A mostly helical protein surface that mixes aliphatic side chains with charged and polar ones poses a double problem: a binder has to cover the nonpolar parts closely without burying polar groups that have no partner. The surface in question belonged to a stress responsive protein from Limnohabitans, and the binder was a nanobody (VHH) of 120 residues. All structures and effects described here came from computation, and none was measured in the laboratory.

Target sequence: MIRHIVMWNLHEQAEGADKATNLEKAKALLLSCAQVVPGIRTFEVATATPGMDCTNDLVLHMLLDDAQVLAAYQNHPQHVAIKPFMKAVVKERRCMDFNVE

Starting nanobody: QVQLQESGGGLVQAGGSLRLSCAASGSIGFIILMGWYRQAPGKQRELVAAITHFRATVYANSVKGRFTISRDNAANTVYLQMNSLKPEDTAVYYCNVFLLNYGDEPEEYWGQGTQVTVSS

The predicted pose of the binder on its target:
């Protein structure tokens, strides 16, 4: 199986809104992709908890059957559709994909 | 061309309830996300609640447990049930739709806004 972990920092202002607003919209748009292909086992999206020692604003954690499912997810029309908004609000993106048993 | 028709705003006493509706019509394509934003005077617009095509939901912390978002996919309509209203919920509420049309880029549409006023 593959774990897909992405972390983001967002701009303080973008797309006519502040970071708090854009974080919740980004979370909703990512959640819209949670069931787009078979073989997604876990799909979790969270914003940083206030008061914790967090260096990132938003996290996506996925568990997928294999790399073919990951490619199908990344190329799915709904995922492609949210990219322009994500790119407009995201300051930095960090991604790590790795095999698990 | 997409048109959004909002309804259900108004004046209500604290502790009361309102139900907002927003219907999307026209050349809709595929609706990825429907939701409600609000803007109070002197404040930035904030997300209140959003719902995916598969009915996964997101709520602002300030409204969790009091507001419920739902959608009728056949009618392309989103609802916001607002219970236990507080004066701080006073704002203009905007319907928002994010959709994929047949074209190069996804499209975002906003309603004209409906006033919600909660008196003490």
């Amino acid at each position: 199986m593959i774990r897909h972990i992405v972390m983001w920092n967002l701009h303080e202002q973008a797309e006519g809104a502040d970071k708090a607003t854009n974080l919740e919209k980004a979370k909703a748009l990512l959640l819209s992709c949670a069931q787009v292909v078979p073989g997604i086992r876990t799909f979790e999206v969270a914003t940083a908890t206030p008061g914790m020692d967090c260096t990132n604003d938003l996290v996506l954690h996925m568990l997928l059957d294999d790399a073919q499912v990951l490619a199908a997810y990344q190329n799915h029309p709904q995922h492609v559709a949210i990219k322009p908004f994500m790119k407009a609000v995201v300051k930095e993106r960090r991604c790590m994909d790795f095999n698990v048993e | 061309q997409v048109q959004l028709q909002e309804s259900g705003g108004g004046l209500v006493q604290a502790g009361g309830s309102l139900r907002l509706s927003c219907a999307a019509s026209g050349s809709i394509g595929f609706i990825i996300l429907m939701g409600w934003y609000r803007q109070a005077p002197g404040k930035q617009r904030e997300l209140v609640a959003a719902i995916t095509h598969f009915r996964a939901t997101v709520y602002a912390n300030s409204v969790k447990g009091r507001f419920t978002i739902s959608r009728d996919n056949a009618a392309n309509t989103v609802y916001l049930q607002m219970n236990s209203l507080k004066p701080e919920d006073t704002a203009v509420y905007y319907c928002n739709v994010f959709l994929l049309n047949y074209g190069d880029e996804p499209e975002e549409y906003w309603g004209q806004g409906t006033q919600v006023t909660v008196s003490s």

Residues were numbered sequentially along each chain, not by an antibody scheme. Each design was made from the template, meaning the best design up to that point, and compared with it. The starting nanobody, which served as the initial template, could not be placed on the target with confidence.

The first design carried D104L in CDR3, where the aspartate had no assignable contacts. The modelled interaction got weaker, and the template was kept. The binding position remained uncertain with leucine, so contacts could not explain the difference.

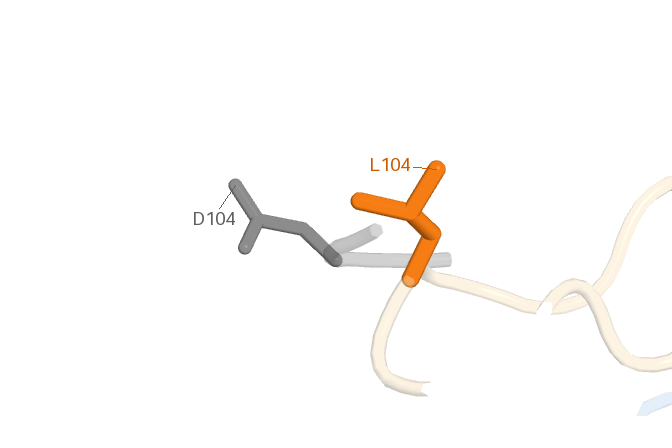
Close-up of D104L with the old binder laid onto the new pose, the old side chain in gray and the new in orange; no target residue, otherwise shown in blue, is near enough to be drawn. Each close-up shows one of several predicted models, with close polar atoms joined by dashes; only those that persist from model to model count as bonds in the text.

P106Y changed another CDR3 residue whose contacts were likewise undefined. The result was a large predicted gain, and this design became the template. The nanobody now adopted a well-defined pose in which Y106 packed against the target's A81 and P84. The broad aromatic ring may have helped settle the loop on these small nonpolar residues, although removing proline also altered the backbone.

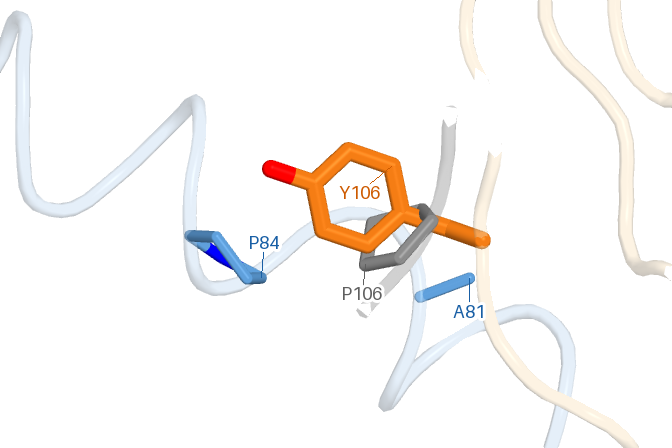
Close-up of P106Y with target residues A81 and P84.

F98Y added a hydroxyl to a CDR3 ring that lay against L29, A81 and I82 of the target. This design was expected to be a much weaker binder and was set aside. No reliable pose remained. The phenylalanine's partners were all nonpolar, so the hydroxyl probably lacked either room or a hydrogen-bonding partner.

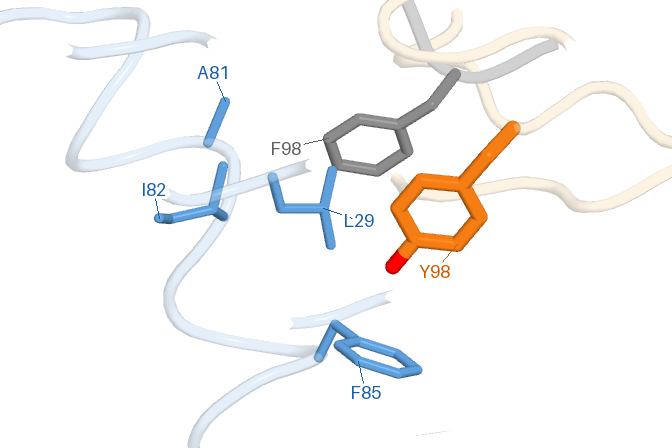
Close-up of F98Y with target residues L29, A81, I82 and F85.

F30L+V58K altered two loops together. In CDR1, F30 had rested on the target's Q78, while V58 in CDR2 had packed against the target's K27 and A28. The modelled interaction became much weaker, and neither change was kept. The binding position was no longer defined. A lysine beside the target's K27 could have been repelled, and leucine might have covered Q78 less well than a ring, but the two effects could not be separated.

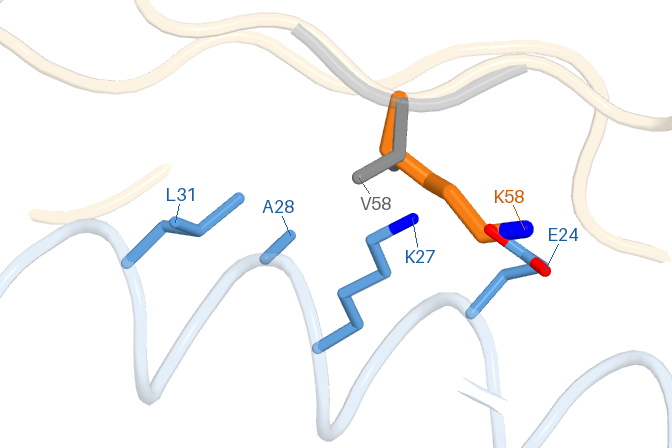
Close-up of V58K, laid onto the template's pose, with target residues E24, K27, A28 and L31.

In F54D+N96G, the CDR2 phenylalanine had lain against the target's Q35, whereas N96 in CDR3 had made no lasting contact with the target. A large predicted loss followed, leaving the template in place. The complex could not be modelled with confidence. Aspartate may have brought an unpaired charge to the interface, or glycine may have loosened the base of CDR3; either could have been responsible.

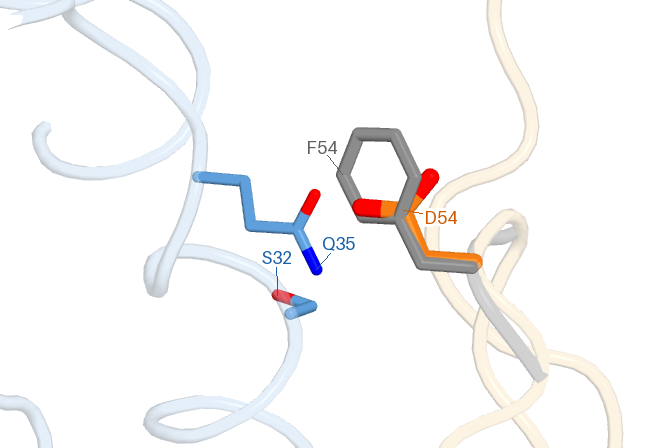
Close-up of F54D, laid onto the template's pose, with target residues S32 and Q35.

F98L put an aliphatic side chain in place of the ring that contacted the target's L29, A81 and I82. The design was expected to bind much more weakly and was dropped. It had no dependable pose. Taken with F98Y, this suggested that the patch required both the size and the nonpolar character of phenylalanine: leucine probably filled too little of it, while tyrosine added a polar tip.

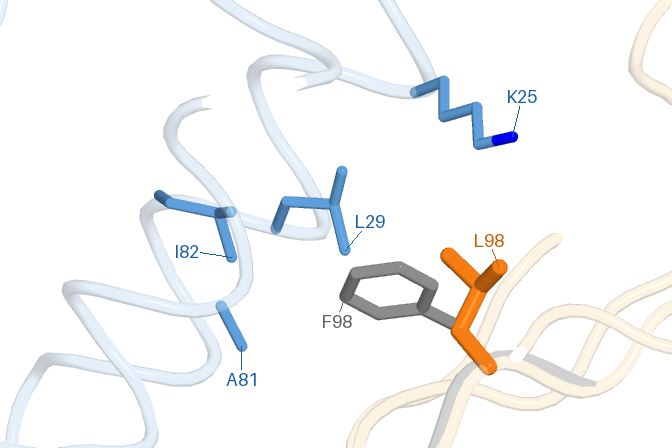
Close-up of F98L, laid onto the template's pose, with target residues K25, L29, A81 and I82.

F54Q+V58D made two CDR2 positions polar, replacing the ring on the target's Q35 and the valine on its K27 and A28. The predicted loss was large, and the template stood. Again the nanobody could not be placed reliably. Both designs that charged position 58, with opposite signs, had now fared poorly, consistent with a need for nonpolar packing there. Each included a second change, however, so valine's role was not isolated.

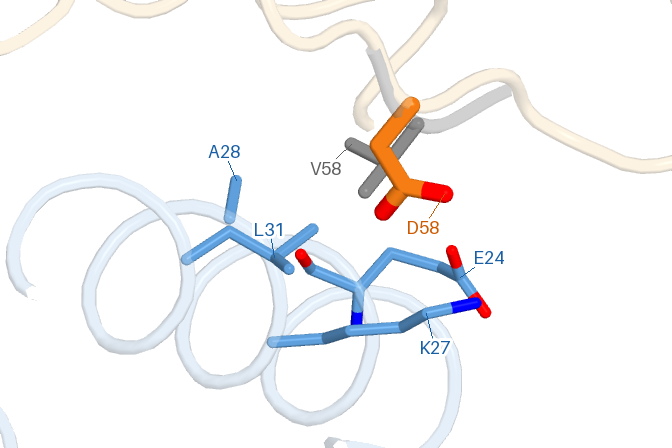
Close-up of V58D with target residues E24, K27, A28 and L31.

E108Y replaced a CDR3 glutamate that formed a salt bridge with the target's K25. The modelled interaction weakened sharply, and the change was discarded. No well-defined complex emerged. Tyrosine offered more surface but no negative charge, so loss of the ion pair was the likely cause.

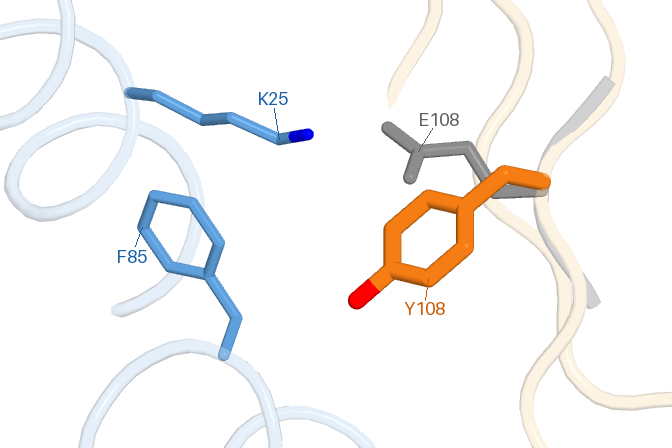
Close-up of E108Y, laid onto the template's pose, with target residues K25 and F85.

The next change, L33E, fell in CDR1, where leucine packed against A28 and L29 on a target helix. This design was expected to be a far weaker binder than the template, which was retained. Its pose was uncertain. A carboxylate pressed against these hydrocarbon side chains would lose its surrounding water with little in return, and the target's nearby K25 apparently did not compensate.

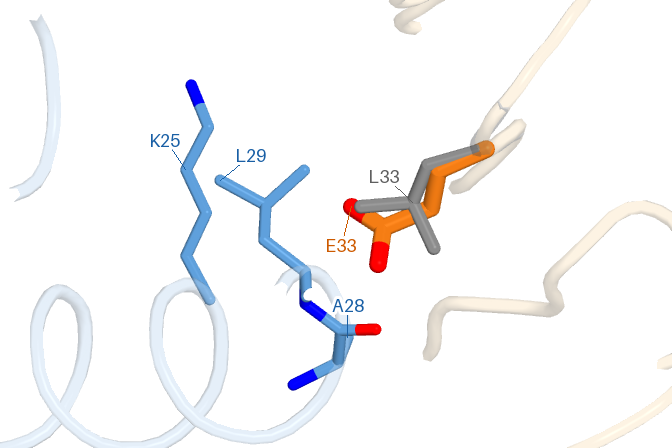
Close-up of L33E, laid onto the template's pose, with target residues K25, A28 and L29.

I32P affected the neighbouring CDR1 residue, which only grazed the target's S32, Q78 and A81. The outcome was a large predicted loss, and isoleucine stayed. The variant had no trustworthy pose. Such light contacts hardly accounted for the effect. More plausibly, proline, which restricts the backbone and lacks an amide hydrogen, distorted the loop that presented the binder's F30 and L33.

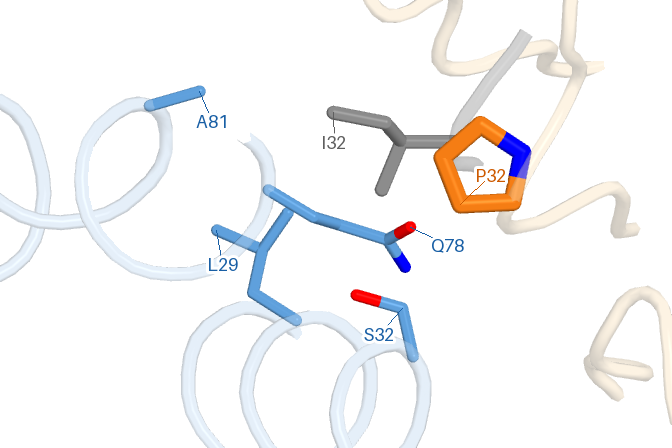
Close-up of I32P with target residues L29, S32, Q78 and A81.

A56P introduced proline into CDR2, at an alanine in marginal contact with the target's L31. The modelled interaction got much weaker, so the template was unchanged. The binding position again became indeterminate. Little direct packing had been at stake, which suggested that the loop needed a backbone geometry that proline could not supply.

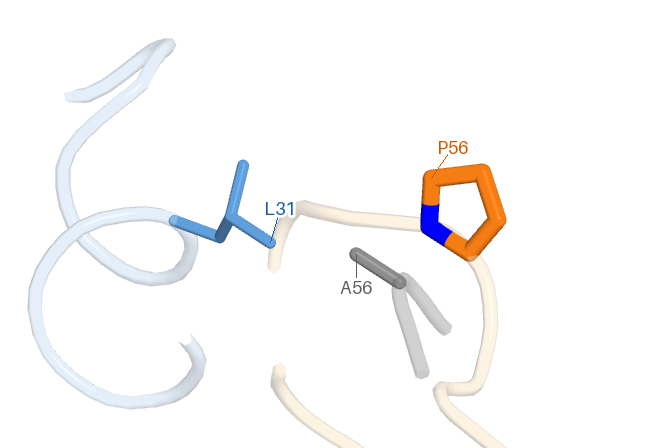
Close-up of A56P with target residue L31.

H53N exchanged a CDR2 histidine that had no persistent contact with the target. This design was expected to be a stronger binder and became the template. N53 lightly touched the target's S32 and Q78. Elsewhere, the binder's I32 now packed on Q78, while its framework residue L47 lost its packing on the target's E24. The smaller amide may have let the loops settle closer to these polar residues, since its own contacts seemed too light to explain the gain.

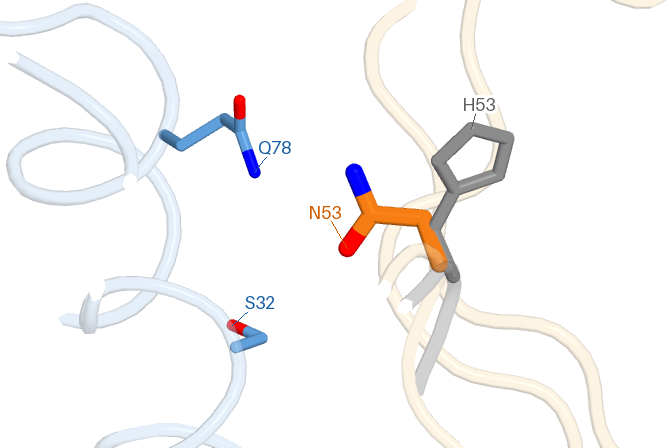
Close-up of H53N with target residues S32 and Q78.

F54N+D104L combined changes in CDR2 and CDR3. In the new template, F54 packed on the target's S32 and Q35, and D104 just brushed its P77. The pair produced a predicted gain, and both changes were carried forward. N54 hydrogen-bonded to the backbone of the target's L31 and packed on S32, whereas L104 made no consistent contact. The binder's T52 also shifted its packing from the target's L31 to A28. A short, neutral amide plausibly suited this polar end of the helix, but neither change could be credited separately. D104L alone had been a predicted loss on a different template, and the aspartate and glutamine at position 54 had also been tested only in pairs.

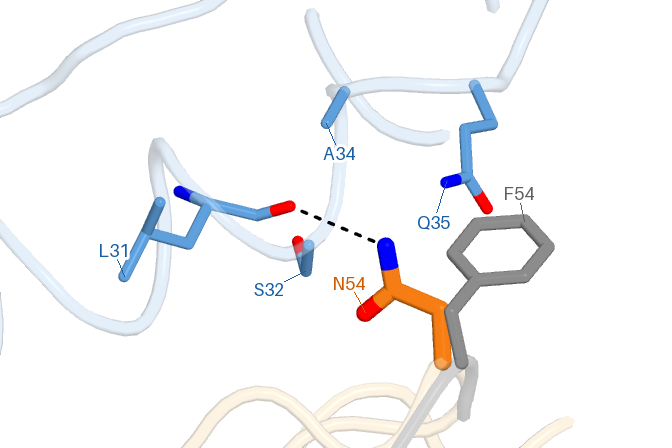
Close-up of F54N with target residues L31, S32, A34 and Q35.

Y59R placed a positive charge in CDR2, where tyrosine made glancing contact with the target's E24. Predicted binding was essentially unchanged, and the template was kept. Arginine touched E24 just as lightly and formed no salt bridge. The position was probably too peripheral for complementary charge to matter.

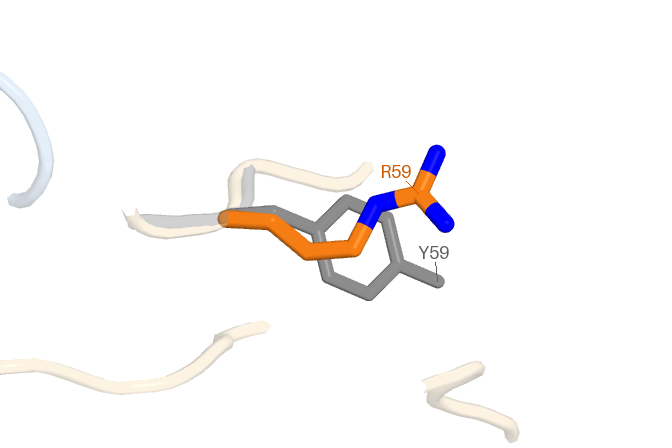
Close-up of Y59R, with no target residue near enough to be drawn.

L100I moved the side-chain branch of a CDR3 leucine that packed on the target's P77. The modelled interaction stayed about as strong, and leucine was retained. I100 packed on the target's Q78 and A81 instead. The two isomers appeared to trade one small contact area for a comparable one.

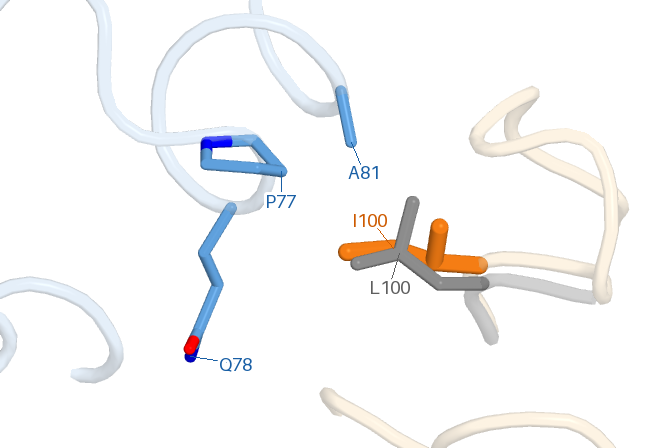
Close-up of L100I with target residues P77, Q78 and A81.

E108R reversed the charge of the glutamate paired with the target's K25. A much weaker binder was expected from this design, and it was not adopted. The pose could no longer be assigned. Arginine would both remove the salt bridge and face a like charge. Together with E108Y, this pointed to the negative charge as the important property at this position.

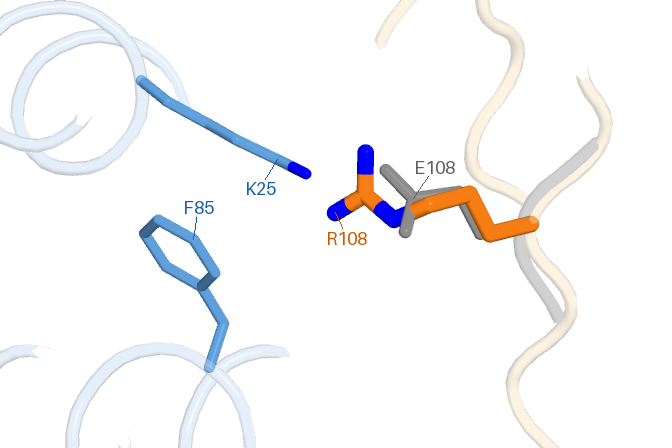
Close-up of E108R, laid onto the template's pose, with target residues K25 and F85.

Y106P restored the original proline in place of the tyrosine lying on the target's A81 and P84. The modelled interaction got stronger, and this design became the template. P106 packed on A81 alone, and the binder's framework residue Y37 lost its packing on the target's T21, so the contacts did not explain the gain. Tyrosine had been strongly favored in the starting sequence, which implied that the preference depended on context. Once positions 53, 54 and 104 had changed, proline's restraint on CDR3 may have been worth more than the ring's extra surface.

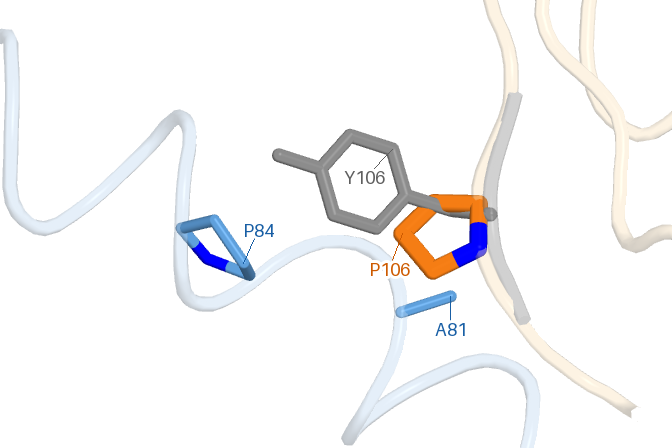
Close-up of Y106P with target residues A81 and P84.

The best design overall was therefore the starting nanobody with H53N+F54N+D104L. It had a confidently modelled interface and was expected to be a much stronger binder than the start.

Final nanobody: QVQLQESGGGLVQAGGSLRLSCAASGSIGFIILMGWYRQAPGKQRELVAAITNNRATVYANSVKGRFTISRDNAANTVYLQMNSLKPEDTAVYYCNVFLLNYGLEPEEYWGQGTQVTVSS

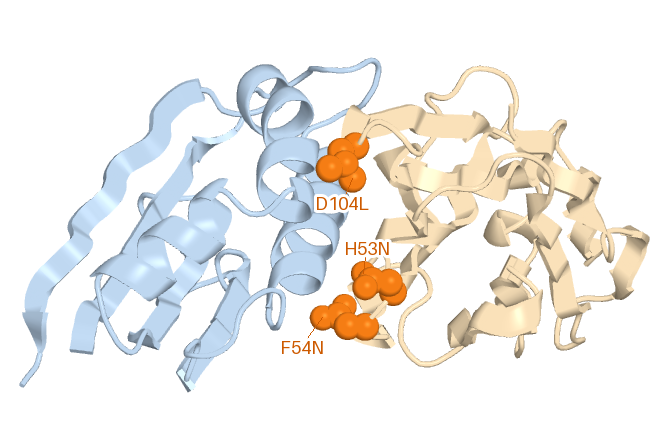
The final complex, with the target in pale blue, the binder in pale orange and the side chains that differ from the start as orange spheres.

The predictions favored a nonpolar centre with matched polar groups around it. At the centre, the binder needed phenylalanine at 98 against the target's L29, and an aliphatic residue such as L33 against A28 and L29. Binder residues T52, A56 and V58 covered more of the same helix. On the other helix, the binder's F30 and I32 lay on Q78, while L100, L104 and P106 covered P77 and A81. Among polar contacts, the clearest preference was for an acid at binder position 108 opposite the target's K25. Small neutral amides suited positions 53 and 54, with N54 finally hydrogen-bonding to the target's L31 backbone and Q35. The framework added hydrogen bonds from Q44 to the target's Q13 and from the L47 backbone to its T21, although these were not tested.

Binder positions 59 and 100 tolerated the replacements tried, and the preferred residue at 106 depended on the surrounding sequence. The predictions argued against tyrosine or leucine at 98, an acid at 33, proline at 32 or 56, loss of the negative charge at 108 and, less conclusively, a charge of either sign at 58.